Designing a minibinder against an Acinetobacter HutD family protein

The target was a HutD family protein from Acinetobacter, with this sequence: MMKHLLASDYKKMRWKNGLGYTLELARSAGDDLAHFEWRISVADVSASGAFSNFLGMQRILSVLEGAGLCLNIEGIVHQLNKGQSICFSGERNVFAELLNGPIRDFNLIYNPNLWQAQHVRLAAKSAQTRHISADLIFLFNASTEPQVLQINGKSCLLLYYESILLDRQEAVESILTISGIFKNLCIIELRK

The starting minibinder had this sequence: MITMREVYYAEEHEGYLLVFAKIKEDGKIQYVIMIVNKKTGKADVSFDTTDEEEFIRIMEEHKR

Backbone model:
């Protein structure tokens, strides 16, 4: 099953403090906003502050735009620059300090008892082919440049801030092939 | 929401991409010619039709 999401399809989730939004790109099936197995989001962060806790969950966080941030994870400081990612427990207390001005983050929150997760960011100057074996595959174009992707031999256009969610849990073939000149393609792979 | 934007033909230009595509949205099929600005990521639809034969004819005429 393939689902192409436009930027207008995403759900804006206002922060409790009213000072910003998280843009939910996709989430696991179900109607319960408080309970999900995995959730993929972007947010513009204009101020330093604490991260919300997610009991029983793991987080993969990356910086899409901006100078970056320092994450203080229970006393240990990690610098996260543009294009870098970090995986940490959603149960830990995390304070983020902006390095220089606002940033945009890309965030996966998932239940590690139900899912194994990987995040990769692809950029290349020539056509490349990736073979992916995962139950769910999420593709997000974080570049203003349009991306023409071959997905199992079918040519498709992915514009800026658009995404494709591929559900392969019922697929006959175990491997997805993705080809193209990757500009700034964010990929989430989820395996049960 | 769309199922996928299938590319029939794409042509690289300085600063933009010209795309001939099939779009399926809510079970409805549409054929579009798009101009995508590479700097802003904004797309403008310059032509659309539900007639595939018309679309293919226009596309092939352009490629000559």
């Amino acid at each position: 099953m393939m689902k192409h999401l436009l930027a207008s399809d995403y759900k804006k989730m206002r922060w409790k403090n009213g000072l910003g939004y998280t843009l939910e790109l996709a989430r696991s099936a179900g109607d319960d906003l408080a309970h999900f197995e995995w959730r993929i989001s972007v947010a513009d962060v204009s101020a330093s502050g604490a991260f919300s806790n997610f009991l029983g969950m793991q987080r993969i966080l990356s910086v899409l735009e901006g100078a970056g941030l320092c994450l203080n994870i229970e006393g240990i400081v990690h610098q996260l620059n543009k294009g870098q990612s970090i995986c940490f427990s959603g149960e830990r207390n995390v304070f983020a300090e902006l390095l220089n001005g606002p940033i945009r983050d890309f965030n996966l929150i998932y239940n590690p008892n139900l899912w194994q997760a990987q995040h990769v960011r692809l950029a290349a100057k020539s056509a490349q082919t990736r073979h992916i074996s995962a139950d769910l595959i999420f593709l997000f174009n974080a570049s203003t440049e349009p991306q023409v992707l071959q997905i199992n031999g079918k040519s498709c256009l992915l514009l800026y801030y658009e995404s494709i969610l591929l559900d392969r849990q019922e697929a006959v073939e175990s491997i997805l092939t993705i080809s193209g000149i990757f500009k700034n393609l964010c990929i989430i792979e989820l395996r049960k | 929401m769309i199922t996928m934007r299938e590319v029939y033909y794409a042509e690289e230009h300085e600063g933009y991409l010209l795309v001939f595509a099939k779009i399926k949205e809510d079970g409805k099929i549409q054929y579009v010619i798009m101009i995508v600005n590479k700097k802003t990521g904004k797309a403008d639809v310059s032509f659309d039709t539900t007639d595939e034969e018309e679309f293919i004819r226009i596309m092939e005429e352009h490629k000559r």

All structures and binding effects here were computed rather than measured, and they may be mistaken.

The first design changed A to V at position 21, in the binder's second strand, and predicted binding was stronger. A21 had made no steady contact, whereas V21 reached the target's L157, even as the binder's M34 drew away from that residue. The larger, branched side chain probably covered the hydrophobic leucine better. This became the working design.

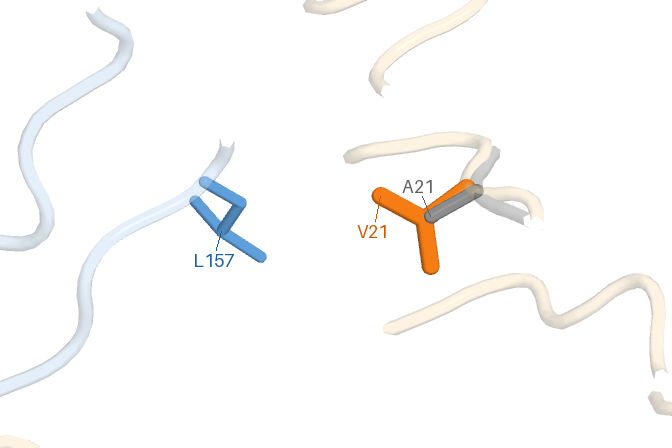
A to V at position 21 beside target L157, with the old side chain gray, the new one orange and target residues blue. In every panel, a dashed line is a polar contact in that particular model; some don't hold up in repeat predictions, and the text doesn't count them.

Mutating R to Y at position 5, in the first strand, had a negative predicted effect. Tyrosine kept arginine's contacts with target H4, L157 and L159 and its backbone hydrogen bond to L157, but could not form the salt bridge to target E162. That loss may have contributed, though other contacts also shifted: binder V21 left L157, binder M1 left target K3, and target K183 gained both a salt bridge with binder E12 and a like-charged neighbor in binder K38.

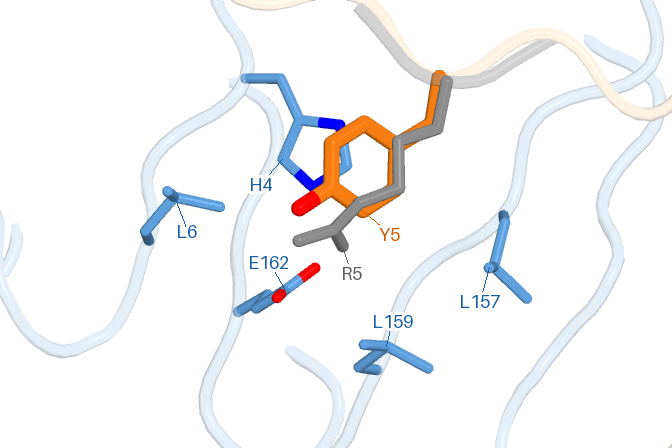
R to Y at position 5, with target H4, L6, L157, L159 and E162.

The next design combined R to K at position 5 with E to P at position 14, and predicted binding was stronger. Lysine retained the H4 contact, the backbone bond to L157 and the E162 salt bridge, while giving up arginine's packing against the target leucines. Binder position 14 lay in a loop and made no steady contact before or after. Proline may have stiffened that loop, but neither mutation could be credited alone. Both were carried into the working design.

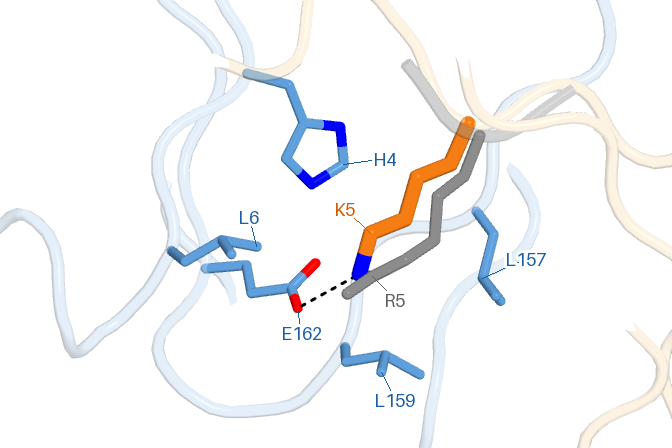
R to K at position 5, with target H4, L6, L157, L159 and E162.

K to R at position 5, together with K to L at position 38, gave much weaker predicted binding. Arginine recovered its contacts with target L157 and L159 and kept the salt bridge. In a binder loop, L38 preserved the backbone hydrogen bond to target T144 but lay against P146 instead of E145. Removing a positive charge beside that glutamate may have been costly, though the two mutations were not separated.

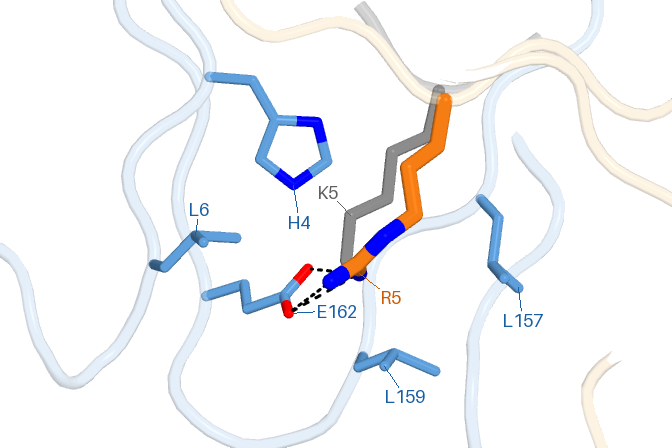
K to R at position 5, with target H4, L6, L157, L159 and E162.

I to V at position 2 left predicted binding about the same. Near the binder's N-terminus, both residues rested against target H4 and L6 and formed a backbone hydrogen bond with H4. Isoleucine's extra carbon apparently added little, and the working design kept I2.

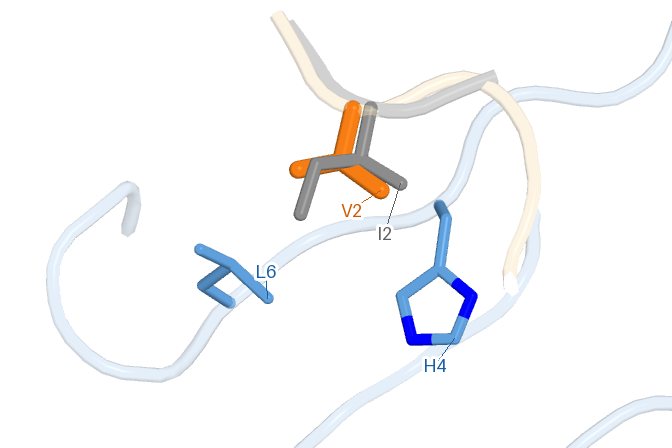
I to V at position 2, with target H4 and L6.

The predicted effect of V to Q at position 7 was strongly negative. In the first strand, V7 had nestled among target V148, S155, C156 and L157 while pairing its backbone with S155. With glutamine, the binder could not be placed reliably. A longer, polar side chain was probably a poor match for this largely nonpolar patch.

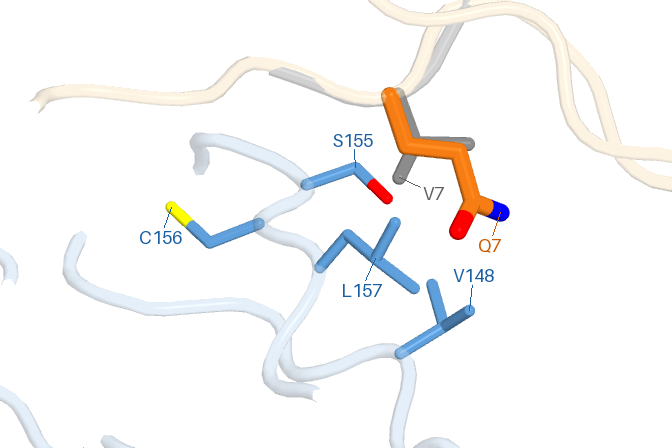
V to Q at position 7, overlaid on the working design's pose, with target V148, S155, C156 and L157.

With K to T at position 39, the predicted effect was neutral. This binder loop residue bonded to target T144 through its backbone, which threonine did as readily as lysine. The mutation was not adopted.

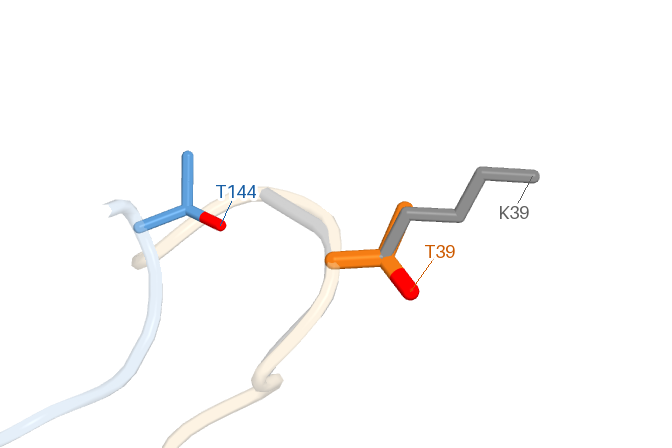
K to T at position 39, with target T144.

Changing G to N at position 41, in the fourth strand, made predicted binding much weaker. Glycine had only grazed target T144 and Y160. Asparagine pressed against L159 and Y160 and hydrogen-bonded to the Y160 backbone, but binder V19 and V21 both lost L157, and binder K38 lost its bond to T144. The added side chain seemingly pushed the binder out of register, trading established contacts for less useful ones.

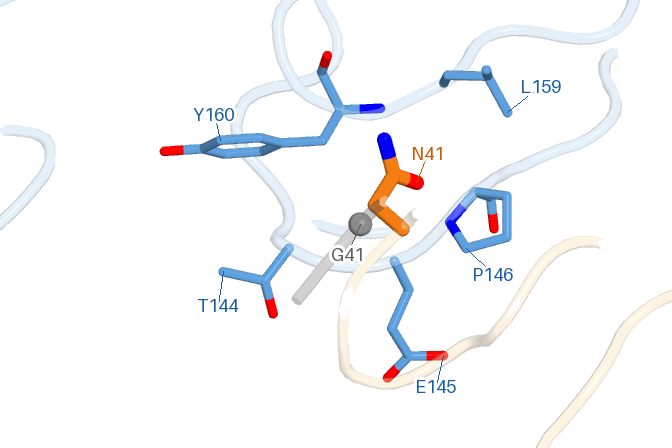
G to N at position 41, with target T144, E145, P146, L159 and Y160.

A design pairing K to M at position 5 with K to L at position 38 had a negative predicted effect. Methionine touched target H4 and L157 and kept the backbone pairing, but had no charge for E162. L38 again exchanged target E145 for P146, and this time lost the T144 bond. Both designs containing L38 fared poorly, which cast suspicion on it without isolating it. The contacts did not explain why this pair suffered less than the one with arginine.

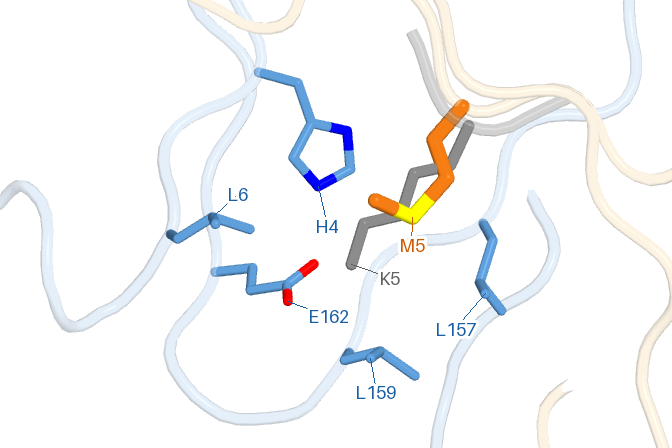
K to M at position 5, with target H4, L6, L157, L159 and E162.

K to R at position 38 made no appreciable difference to predicted binding. Arginine kept the T144 backbone bond and the E145 contact, and added a salt bridge with E145 and packing against P146. It also came close to the target's positively charged K183, so attraction and repulsion may have canceled. The working design retained lysine.

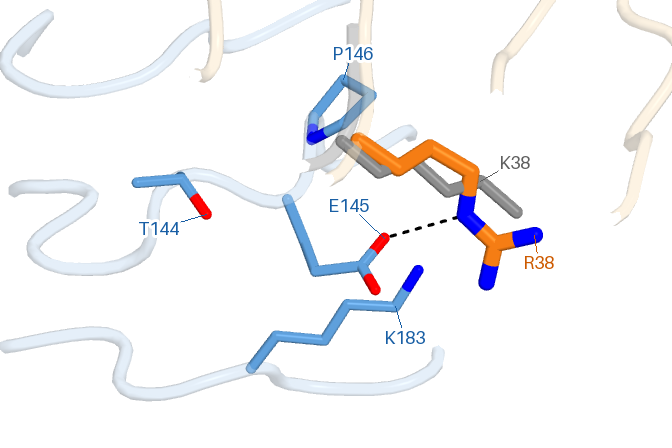
K to R at position 38, with target T144, E145, P146 and K183.

After V to G at position 36, in the third strand, predicted binding was essentially unchanged. Valine had covered target P146 and L159, whereas glycine only brushed P146, and binder K39 lost its bond to T144. Binder A43 moved against L159, perhaps compensating. V36 stayed, although it appeared dispensable.

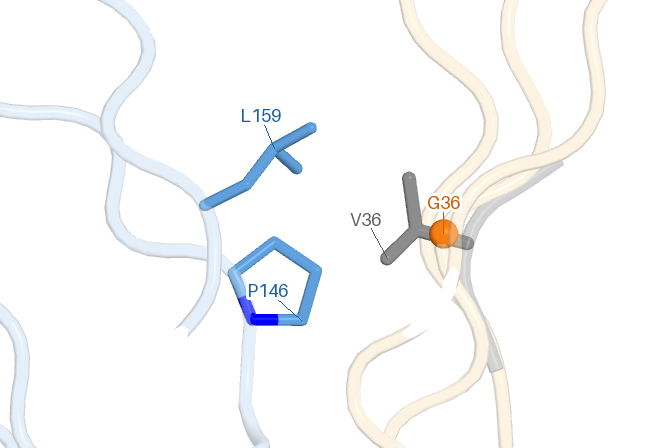
V to G at position 36, with target P146 and L159.

Combining I to V at position 2 with Y to H at position 9 had a neutral predicted effect. V2 still touched target H4 and L6, though its backbone bond to H4 was absent here. Position 9, in the binder's first strand, had no steady target contact with either residue. The N-terminal backbone bond thus seemed nonessential, and neither mutation was kept.

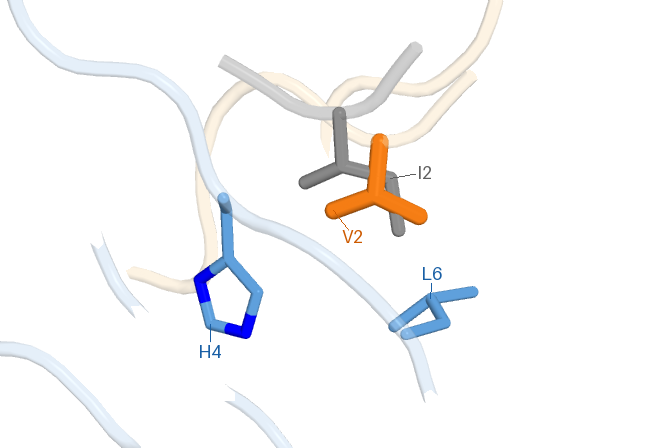
I to V at position 2, with target H4 and L6.

Predicted binding was weaker with V to L at position 21 plus A to I at position 43. L21 still met target L157, and I43, in the fourth strand, turned a glancing contact with L159 into a full one. However, binder V19 lost L157 and binder I2 lost its backbone bond to H4. One or both larger side chains may have crowded the interface.

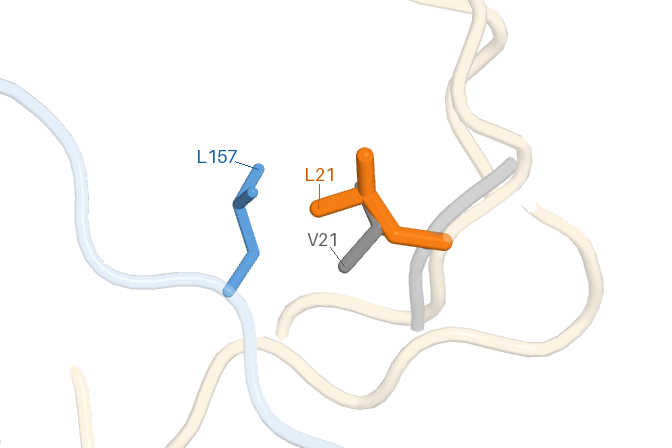
V to L at position 21, with target L157.

M to W at position 34, in the third strand, had a strongly negative predicted effect. Methionine had sat just within reach of target L157 and L159. Tryptophan leaned on P146 and L159, while binder V21 lost L157 and binder K38 lost E145. The rigid ring was probably too bulky to fit without displacing other contacts.

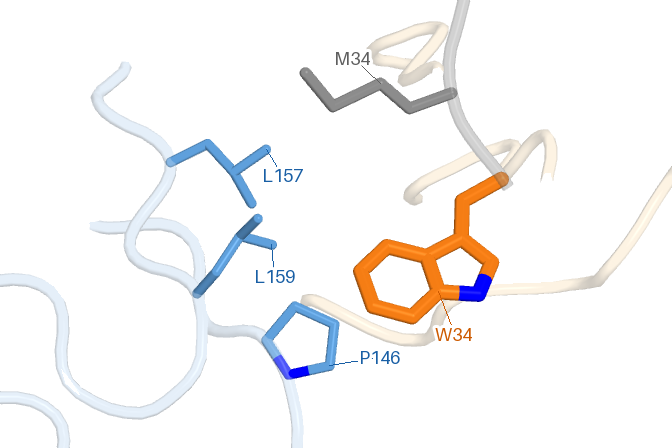
M to W at position 34, with target P146, L157 and L159.

M to E at position 34 also gave much weaker predicted binding. The model found no dependable arrangement for the complex, so there were no new contacts to read. Although methionine had touched the target only lightly, glutamate would have put a charge beside nonpolar L157 and L159, where shedding water is costly. Taken with tryptophan, this suggested a space suited to a nonpolar residue of moderate size.

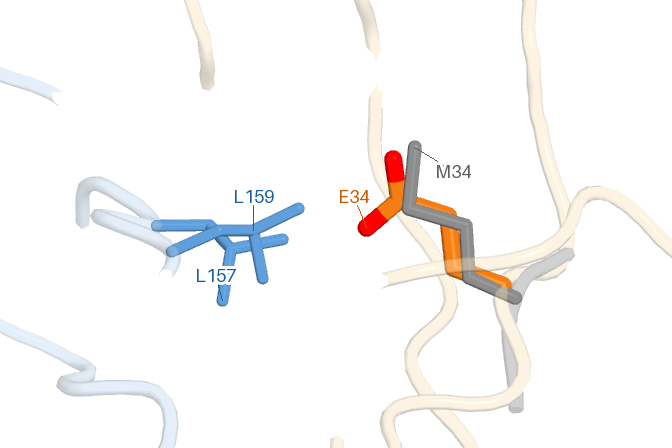
M to E at position 34, overlaid on the working design's pose, with target L157 and L159.

For K to E at position 5 together with E to D at position 12, the predicted effect was strongly negative. The binder's position on the target became uncertain. Reversing the charge at position 5 would replace the salt bridge to target E162 with repulsion, while binder E12, in the first strand, had only skimmed target K183. The reversal was the likelier cause, though it was not tested alone.

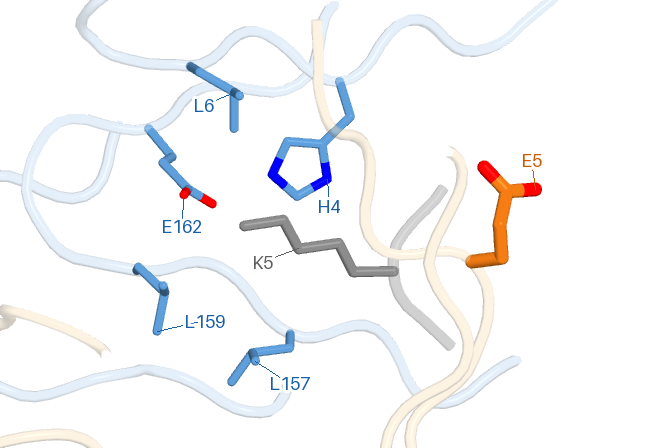
K to E at position 5, overlaid on the working design's pose, with target H4, L6, L157, L159 and E162.

V to R at position 7, combined with L to Q at position 17, left predicted binding much weaker. Again, no trustworthy complex emerged. V7 had occupied the patch around target V148 and L157, and L17, in the second strand, had rested on target P146. Both mutations put polar groups against nonpolar surface. The earlier glutamine result suggested that position 7 could account for the loss, leaving the role of position 17 unresolved.

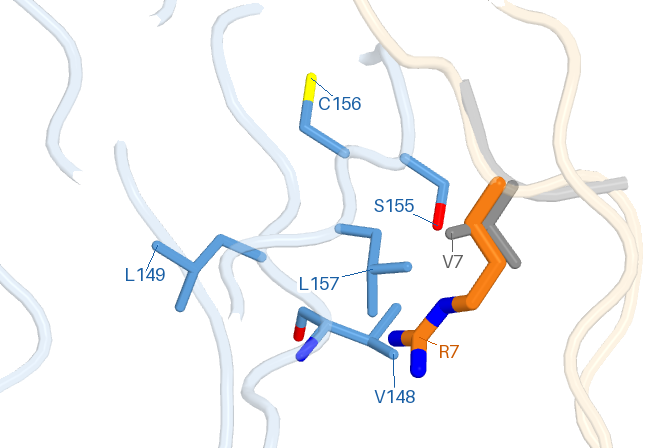
V to R at position 7, overlaid on the working design's pose, with target V148, L149, S155, C156 and L157.

M to L at position 4, in the first strand, left predicted binding about where it was. Methionine had lightly touched target H4 and K154, and leucine settled more firmly against K154. This closer contact brought no evident benefit, and the mutation was not retained.

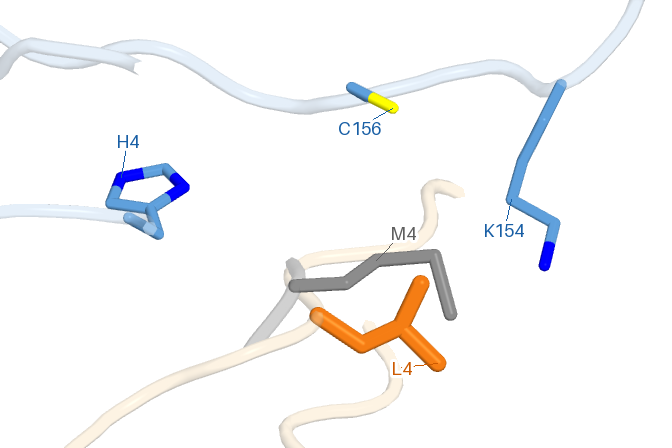
M to L at position 4, with target H4, K154 and C156.

The best design overall carried A to V at position 21, R to K at position 5 and E to P at position 14. Its predicted binding was much stronger than that of the starting design, and its interface was modeled with confidence. Its sequence was: MITMKEVYYAEEHPGYLLVFVKIKEDGKIQYVIMIVNKKTGKADVSFDTTDEEEFIRIMEEHKR

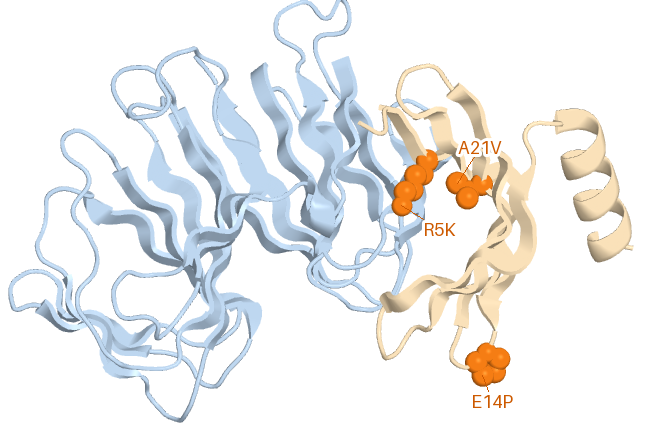
The final complex, with the target pale blue, the binder pale orange and side chains that differ from the start as orange spheres.

The predictions favored a binder whose first strand paired its backbone with target S155 and L157, with compact hydrophobic side chains gathered around L157. Binder V7, V19 and V21 supplied that cover, with valine preferred to glutamine at position 7 and to alanine at position 21. Position 5 was best served by a positive charge facing target E162, with lysine in the best design. Around this center, binder I2 met target H4 and L6, L17 and V36 covered target P146, and the backbones of K38 and K39 bonded to target T144. Either lysine or arginine suited position 38, beside target E145, while positions 2, 4, 36 and 39 tolerated the substitutions tried.

The predictions disfavored polar or charged residues at position 7, a large ring or a negative charge at position 34, and asparagine in place of glycine at position 41. Designs that removed the positive charge at position 5 or 38, or enlarged positions 21 and 43 together, also fared worse. Added contacts were no guarantee of stronger predicted binding, particularly when they came at the expense of the packing around target L157.